# Designing a nanobody against a RelE-family toxin

The target is a RelE-family toxin of a type II toxin–antitoxin system, from Planococcaceae.

Target sequence: MLKILLDKQPRKFLQKQEKSVQLRIYNALQGLKEIPPVGDIRKMQGRQDSYRLRVGTYRAIYTIDYVSETVHILTIDNRGSIY

Starting nanobody, the first parent: QVQLQESGGGLVAAGGSLRLSCAASGNVDSIFTVGWYRQAPGKERELVASINFLGFKNYADSVKGRFTISRDNAKNTVYLAMASLKPEDTAVYYCAASLYPPSPREARRPSSYNYWGQGTQVTVSS

A model of the two together, with the target as the first chain:
Amino acid sequence: MLKILLDKQPRKFLQKQEKSVQLRIYNALQGLKEIPPVGDIRKMQGRQDSYRLRVGTYRAIYTIDYVSETVHILTIDNRGSIY
Amino acid sequence: QVQLQESGGGLVAAGGSLRLSCAASGNVDSIFTVGWYRQAPGKERELVASINFLGFKNYADSVKGRFTISRDNAKNTVYLAMASLKPEDTAVYYCAASLYPPSPREARRPSSYNYWGQGTQVTVSS
């Protein structure tokens, strides 16, 4: 099972959110520990081993390092839904 | 690397209170969760309480309402305030740190924690 590490921006982003948003994103990140990962995931164009996880209006950009068995969460932001 | 130092243990009468401290040093910004474990003689190490960097707290059923975990980010210290102590709370208490977000089930497993303190004895006399 992979491990998750949060970079500085994702940590600060989560600290600013309401508790319900924190829980939603935290729970969604648990799916990234699986092989294959579980969630609303797309591979990023032009980037080796870079992916996007969507959680409602939020998105997390991450990379996977299979040698260290680590999922690095690089950014989390809130990009409003377009309906 | 993270180093953890517990303090605040000792002898206390039943019904009394103690506050344990877990001071973290080294690469402390990498810590996701800090947990307090205890191990009584002849028993397995059990999770008492945990707090993550977002402030979410979990407690063992046996200590809910009596123990409070808290965090002082300026001092990189996690506290366990223990009130209404009972003889069955007698144990060595260990602080542990995890570098990744464990699920609630994973947080109960000692293997989910990367760093451990050396422990502090708490003895509750009847």

Every structure here, and every verdict on binding, is computed from predicted complexes; nothing was measured. Residues are numbered sequentially along each chain, not by an antibody scheme.

1. So if I introduce p.Phe53Leu/p.Leu54Tyr into the binder's CDR2 loop, does predicted binding go down? Yes, it drops, and the parent stays. In the parent, Phe53 lies against the target's Leu6, Arg11 and Gln15, while Leu54 covers Leu14, Gln15 and Gln22. The model can't place either new side chain with confidence, so what replaces those contacts is unknown. Leucine is smaller than phenylalanine and tyrosine bulkier than leucine, so a poorer fit is a fair inference, but the pair can't be split.

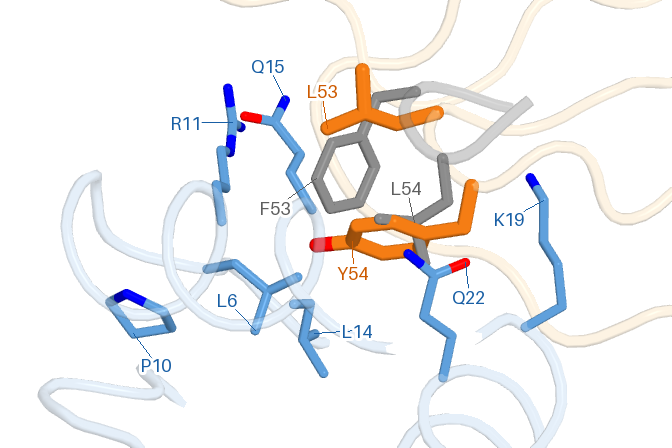
p.Phe53Leu/p.Leu54Tyr beside target residues Leu6, Arg11, Leu14, Gln15 and Gln22, with the old side chains gray, the new ones orange and the target's residues blue. These views use one predicted model apiece and draw its polar contacts as dashes; a bond that most other predictions lack is treated as absent in the text.

2. I was wondering whether you might tell me if the p.Leu54Asp change, in CDR2, makes this binder a weaker binder of the target. Yes, a weaker binder, by prediction, so the parent is kept. This mutation stands alone, so the loss belongs to position 54. Leu54 offers a greasy side chain to the target's Leu14 and to the carbon chains of Gln15 and Gln22. Aspartate's pose is uncertain, but a charged group is probably a poor substitute for a greasy one beside Leu14.

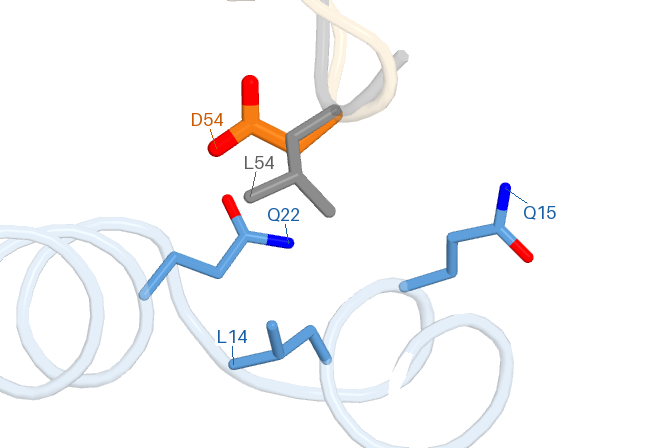
p.Leu54Asp, laid onto the parent's pose, near target residues Leu14, Gln15 and Gln22.

3. How would binding to the target shift if the binder took on p.Pro101Ser, in the CDR3 loop? It would probably strengthen, according to the model, and this variant becomes the parent. Pro101 rests on the target's Ile4 and Tyr26, and its backbone hydrogen-bonds to Lys33. Ser101 keeps the Lys33 bond and the Ile4 contact, gives up Tyr26, and gains a backbone-to-backbone hydrogen bond with Ile4 plus a side-chain one to Gln30. Proline has no backbone N–H, which limits its hydrogen bonding; serine's freer backbone may explain the gain.

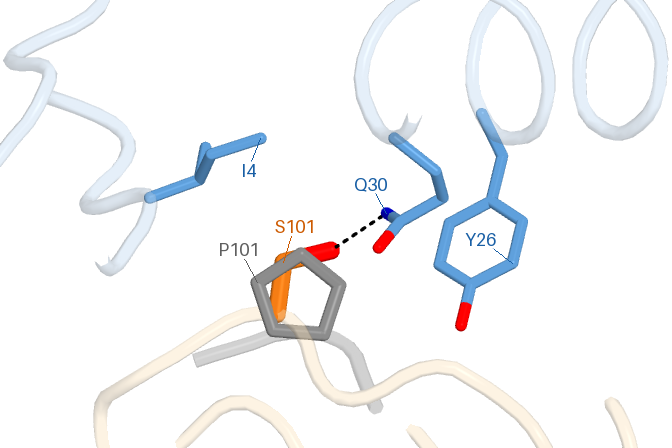
p.Pro101Ser with target residues Ile4, Tyr26 and Gln30.

4. Would the p.Phe53Arg/p.Ser101Arg variant, changed in CDR2 and CDR3, hurt the binder's grip on the target? Yes, it would weaken predicted binding, and by a large margin; the parent is unchanged. Phe53 had been lying on the target's Leu6, Arg11 and Gln15, and Ser101 had been bonded to Ile4, Gln30 and Lys33. Neither arginine gets a trustworthy pose. Both are long and positively charged, and the target has its own positive charges nearby, at Arg11 and Lys33, so repulsion may contribute. Which mutation costs more is unresolved.

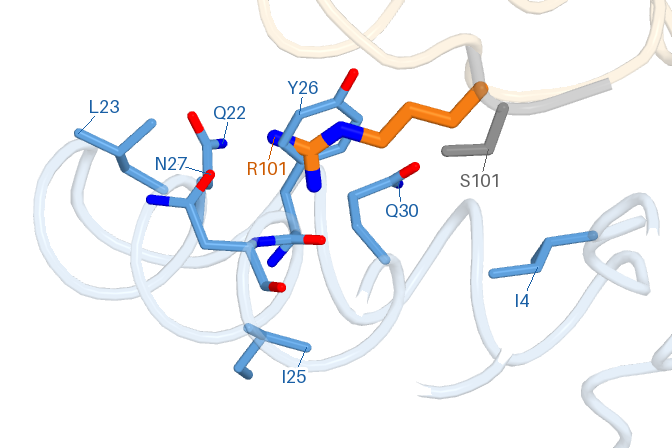
p.Ser101Arg, laid onto the parent's pose, near target residues Ile4, Tyr26 and Gln30.

5. So if I introduce p.Ser103Arg, further along CDR3, does predicted binding go down? Yes, it drops, and the parent stands. Ser103 has only light contact with the target's Tyr26, Gln30 and Lys33. Arg103 reaches a salt bridge with the target's Glu34, yet its positive charge also sits close to Lys33. That crowding of like charges may outweigh the new bridge.

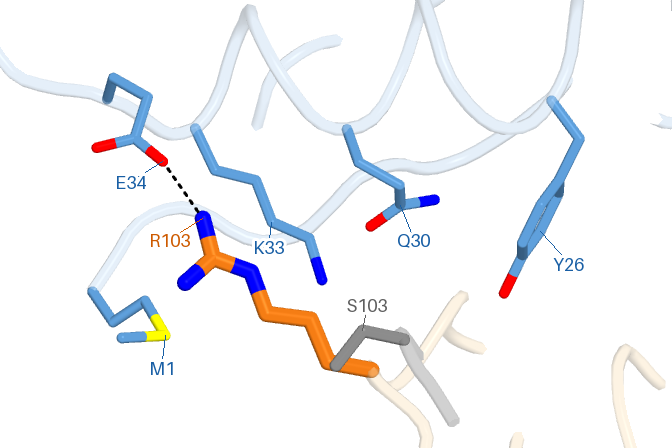
p.Ser103Arg with target residues Tyr26, Gln30, Lys33 and Glu34.

6. I was wondering whether you might tell me if the p.Tyr100Asp/p.Pro102Leu change, on either side of Ser101 in CDR3, makes this binder a weaker binder of the target. Not weaker; far stronger, in fact, by prediction, and this is the new parent. Tyr100 had been leaning on the target's Lys3 and Leu5. Asp100 still touches Lys3, but its side chain also hydrogen-bonds to the backbone of Ile4 and forms a salt bridge with Lys33. Position 102 keeps the same backbone hydrogen bond to Tyr26 throughout. Nearby, the backbones of Ser101 and Ser103 both gain hydrogen bonds to Gln30, while Phe56 loses its contact with Lys19. Aspartate's negative charge opposite lysine is the likeliest help, though Leu102 may share the credit.

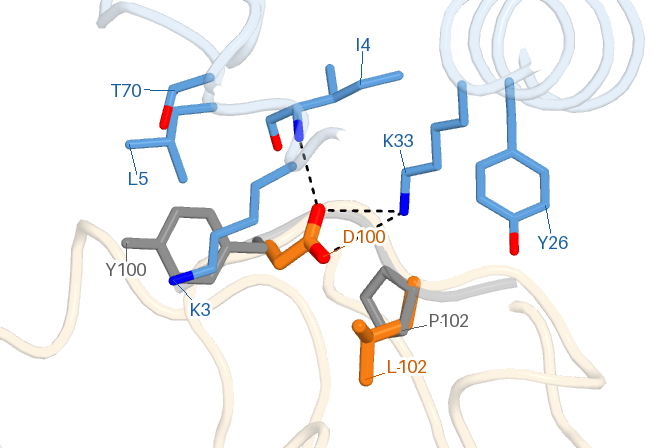
p.Tyr100Asp/p.Pro102Leu with target residues Lys3, Ile4, Leu5, Tyr26 and Lys33.

7. How would binding to the target shift if the binder took on p.Phe32Gln/p.Phe53Met, one mutation in CDR1 and one in CDR2? It would likely weaken, and greatly, in the model's view, so the parent remains. Phe32 sits against the target's Leu6 and Tyr26; Phe53 covers Leu6, Arg11 and Gln15. The replacements have no reliable pose. Both aromatic rings vanish at once, and polar glutamine is probably a poor partner for Leu6, but the two effects can't be separated.

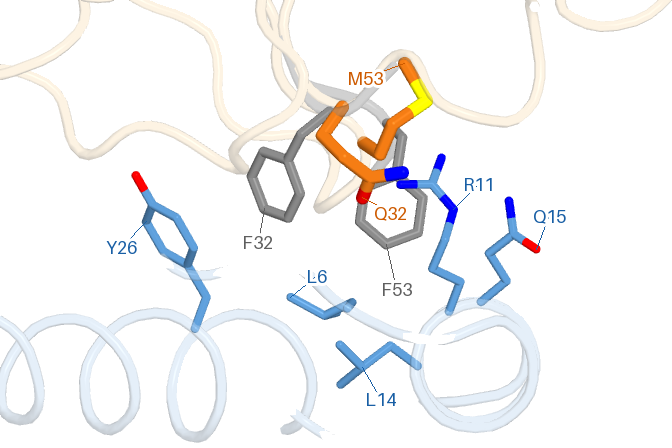
p.Phe32Gln/p.Phe53Met, laid onto the parent's pose, near target residues Leu6, Arg11, Gln15 and Tyr26.

8. Would the p.Asp100Tyr/p.Ser101Pro variant, in CDR3, hurt the binder's grip on the target? Yes, it would weaken predicted binding severely, and the parent holds its place. Tyr100 keeps only the contact with the target's Lys3, losing the salt bridge to Lys33 and the hydrogen bond to Ile4's backbone. Pro101 gains contact with Leu6 and Tyr26 and keeps its backbone bond to Lys33, but its hydrogen bonds to Ile4 and Gln30 are gone. The extra greasy contact apparently can't repay the lost charge pairing and hydrogen bonds.

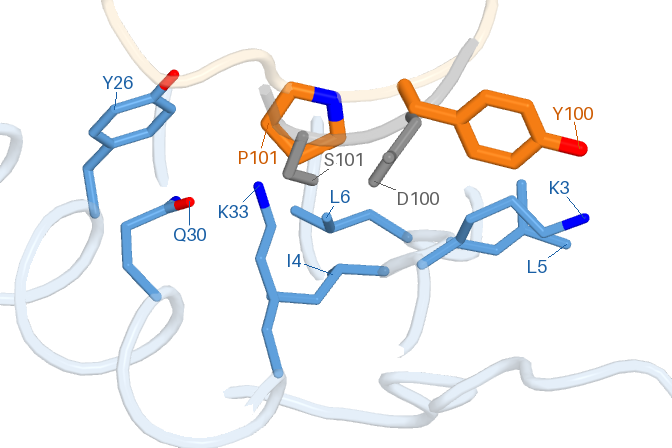
p.Asp100Tyr/p.Ser101Pro with target residues Lys3, Ile4, Leu6, Tyr26, Gln30 and Lys33.

9. So if I introduce p.Phe56Met/p.Leu102Gly, in CDR2 and CDR3, does predicted binding go down? Yes, it drops a long way, and the parent is retained. Phe56 had touched the target's Gln22 and Leu23; Met56 touches Leu23 and Tyr26 instead. Gly102 still makes the backbone hydrogen bond to Tyr26, but neighboring Ser101 loses its own to Lys33. Glycine has no side chain and is unusually flexible, so a less settled loop is possible. The contacts alone don't account for so large a fall.

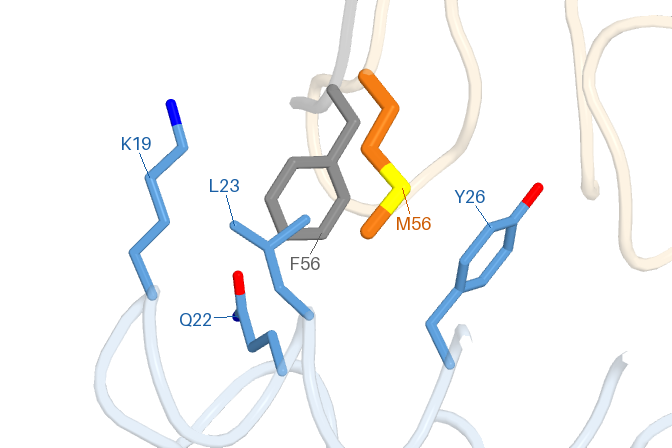
p.Phe56Met, from the double variant, with target residues Gln22, Leu23 and Tyr26.

10. I was wondering whether you might tell me if the p.Ile31Asn/p.Phe56Met change, in CDR1 and CDR2, makes this binder a weaker binder of the target. Yes, a much weaker binder, by prediction; the parent carries on. The backbone of Ile31 had been hydrogen-bonded to the target's Arg11, and Asn31 keeps no steady contact at all. Met56 holds on to Gln22 and Leu23 and adds Tyr26. Phe32 shifts from Tyr26 to Arg11, and Phe53 lets go of Leu6. The lost hydrogen bond at Arg11 may matter, but neither mutation is isolated.

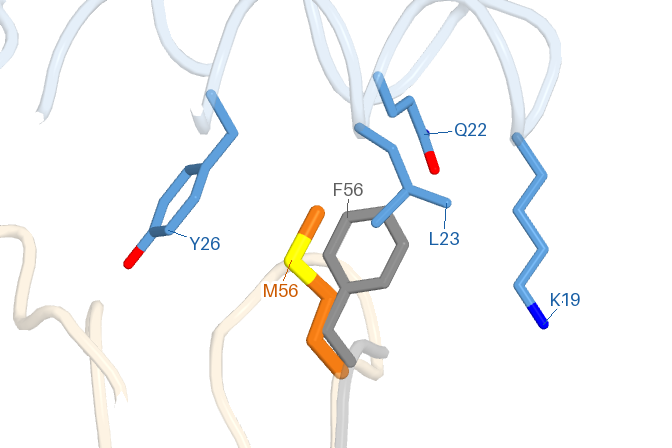
p.Phe56Met, from the variant that also carries p.Ile31Asn, with target residues Gln22, Leu23 and Tyr26.

11. How would binding to the target shift if the binder took on p.Phe56Met/p.Ser101Val, in CDR2 and CDR3? It would probably strengthen, the model suggests, and this variant replaces the parent. Met56 trades the target's Gln22 for Tyr26 and keeps Leu23. Val101 retains the backbone hydrogen bonds to Ile4, Gln30 and Lys33; it loses serine's side-chain bond to Ile4's backbone but now covers Leu6 and Tyr26 as well as Ile4. A greasy side chain plausibly suits those neighbors. The credit is shared, though this does show that Met56 can belong to an improved design.

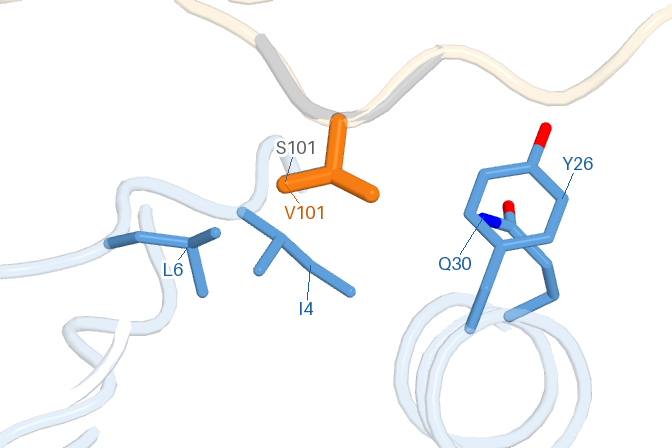
p.Ser101Val with target residues Ile4, Leu6, Tyr26 and Gln30.

12. Would the p.Asp100Phe/p.Val101Pro variant, in CDR3, hurt the binder's grip on the target? Yes, it would weaken predicted binding badly, so the parent stays. Phe100 keeps contact with the target's Lys3 but can't replace aspartate's salt bridge to Lys33 or its bond to Ile4's backbone. Pro101 still touches Ile4 and Tyr26 and bonds to Lys33, while the backbone bonds to Ile4 and Gln30 disappear. Losing a negative charge and a freer backbone together probably explains much of this, in unknown shares.

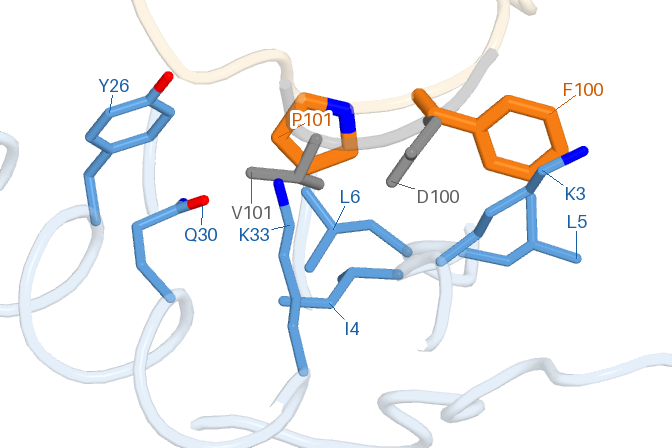
p.Asp100Phe/p.Val101Pro with target residues Lys3, Ile4, Leu6, Tyr26, Gln30 and Lys33.

13. So if I introduce p.Ile31Lys/p.Phe32Glu, in CDR1, does predicted binding go down? Yes, it drops sharply, and the parent is kept. Lys31 loses the backbone hydrogen bond to the target's Arg11 and finds no steady replacement. Glu32 does form a salt bridge with Arg11, but gives up Phe32's contact with Leu6 and Tyr26. One new charge pair seemingly doesn't make up for the lost aromatic packing and hydrogen bond, and Lys31 may add repulsion near Arg11.

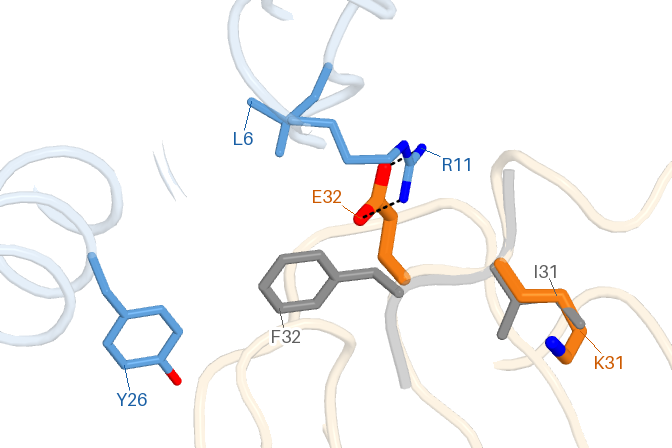
p.Ile31Lys/p.Phe32Glu with target residues Leu6, Arg11 and Tyr26.

14. I was wondering whether you might tell me if the p.Ile31Asn/p.Val101Thr change, in CDR1 and CDR3, makes this binder a weaker binder of the target. Yes, a weaker binder, by prediction, and the parent is unchanged. Asn31 rests against the target's Arg11 but no longer hydrogen-bonds to it. Thr101 keeps all the backbone bonds and adds a side-chain one to Ile4's backbone, yet loses touch with Leu6. Phe32 also comes away from Leu6 and Tyr26, which may be the costlier change. A new hydrogen bond from Asn52 to Tyr26 doesn't rescue the variant.

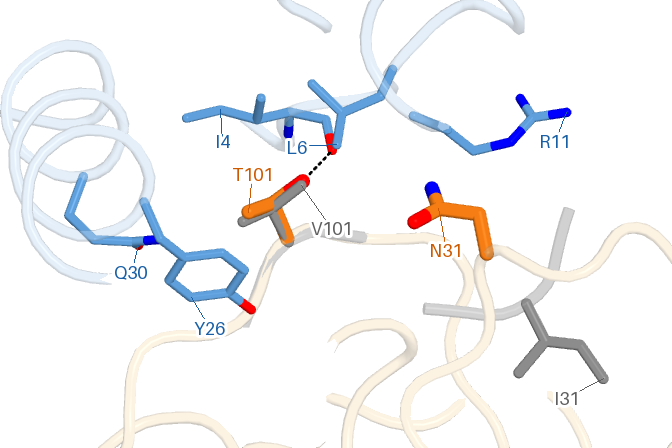
p.Ile31Asn/p.Val101Thr with target residues Ile4, Leu6, Arg11, Tyr26 and Gln30.

15. How would binding to the target shift if the binder took on p.Asp29Val/p.Ile31Ala, in CDR1? It would likely weaken, and heavily, as modelled; the parent survives. Asp29 and Ile31 each give the target's Arg11 a backbone hydrogen bond, and both bonds vanish. Val29 has no steady contact, and Ala31 merely grazes Arg11. Both replacements can still form backbone hydrogen bonds, so the loop has probably shifted.

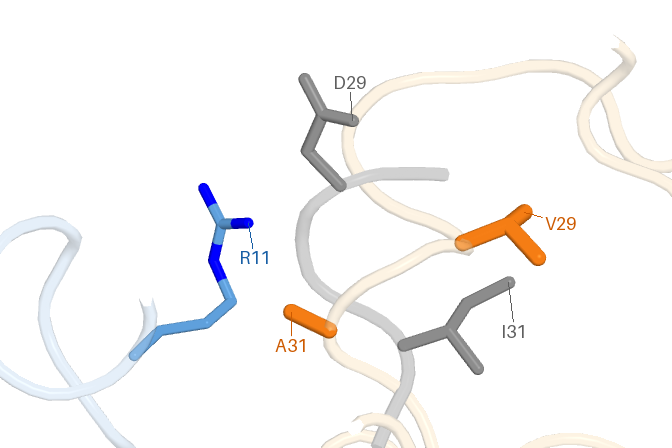
p.Asp29Val/p.Ile31Ala with target residue Arg11.

16. Would the p.Asp29Gln variant, in CDR1, hurt the binder's grip on the target? No, predicted binding should hold steady, and with no gain to carry forward, the parent stays. Gln29 makes the same backbone hydrogen bond to the target's Arg11 as Asp29 did. Since the backbone does the work, the side chain can probably change, and even lose its charge, as long as the loop keeps its place.

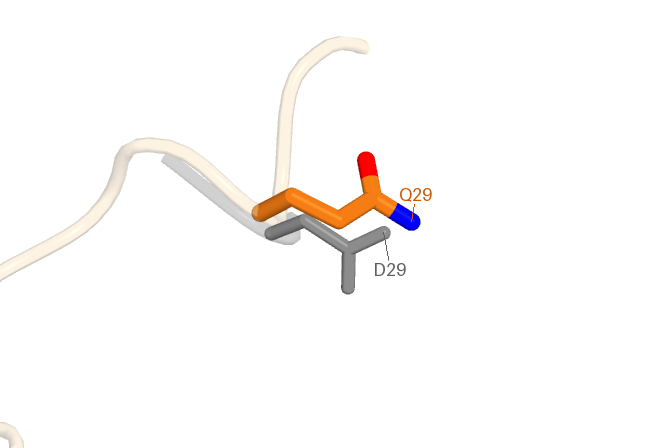
p.Asp29Gln, with no target residue close enough to be drawn.

17. So if I introduce p.Phe53Asp/p.Leu54Asp, in CDR2, does predicted binding go down? Yes, it drops steeply, and the parent remains. Phe53 had covered the target's Arg11 and Gln15; Leu54 had touched Gln22 and Tyr26, with a backbone hydrogen bond to Lys19. Neither aspartate is placed reliably. Positive charges at Arg11 and Lys19 might seem inviting, but swapping two greasy side chains for charged ones probably costs more than they return.

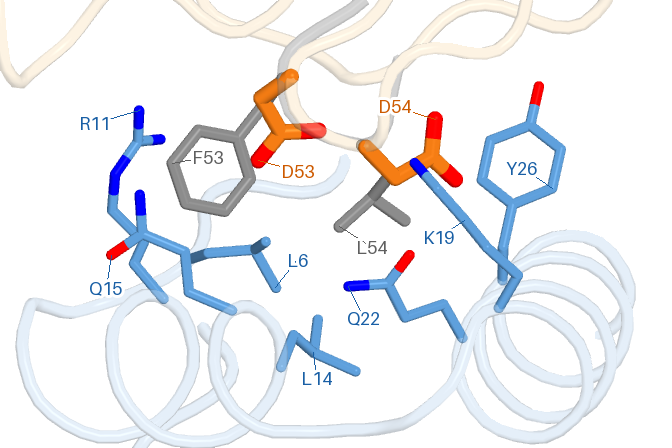
p.Phe53Asp/p.Leu54Asp, laid onto the parent's pose, near target residues Arg11, Gln15, Lys19, Gln22 and Tyr26.

18. I was wondering whether you might tell me if the p.Leu102Glu change, in CDR3, makes this binder a weaker binder of the target. Yes, a weaker binder, by prediction, so the parent is retained. Glu102 makes the same backbone hydrogen bond to the target's Tyr26 as Leu102 did. The contacts therefore don't explain the loss, although as a single mutation it does show a preference for leucine over glutamate here.

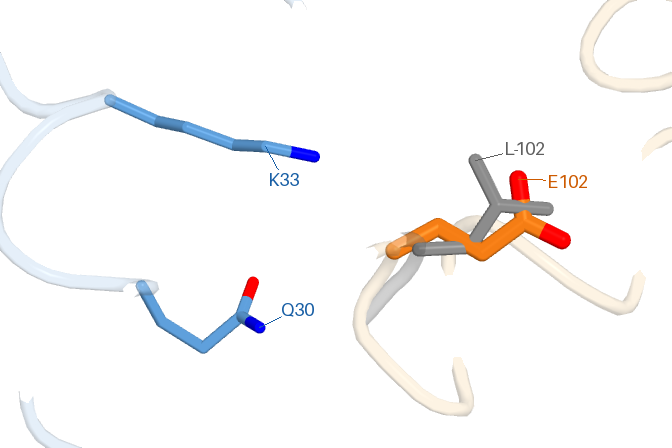
p.Leu102Glu with target residues Gln30 and Lys33.

The overall best is the parent from paragraph 11, predicted to bind far better than the start. It carries p.Phe56Met/p.Tyr100Asp/p.Pro101Val/p.Pro102Leu.

Best design: QVQLQESGGGLVAAGGSLRLSCAASGNVDSIFTVGWYRQAPGKERELVASINFLGMKNYADSVKGRFTISRDNAKNTVYLAMASLKPEDTAVYYCAASLDVLSPREARRPSSYNYWGQGTQVTVSS

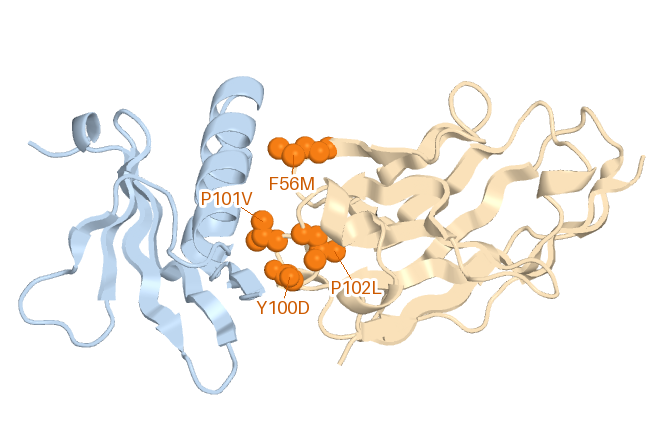
The whole final complex, target pale blue and binder pale orange, with the side chains that differ from the start as orange spheres.

What does this target want from a binder? In CDR3, the predictions favor aspartate at 100, facing the target's Lys33 and Ile4, though it was never tested alone. At 101 they favor a residue other than proline that keeps its backbone bonded to Ile4, Gln30 and Lys33: serine beats proline on its own, and valine does well alongside Met56. Leucine suits 102 better than glutamate, for reasons the contacts don't show. Arginine at 103 is best avoided near Lys33. Glu106, which pairs with Lys33 from the start, was never varied and is sensibly kept.

In CDR2, the predictions favor a greasy side chain at 54, where aspartate alone does harm. Phe53 looks worth keeping, since every variant that replaces it falls, always with a second mutation. Methionine is acceptable at 56. In CDR1, Phe32 appears to want to stay aromatic against Leu6 and Tyr26, and Ile31 to stay put so that its backbone can hold Arg11, though neither was tested alone. Position 29 tolerates glutamine because its backbone bond survives. Overall, the predictions favor greasy contacts around Leu6 and Tyr26, a negative charge facing Lys33, and loops that keep their backbone bonds.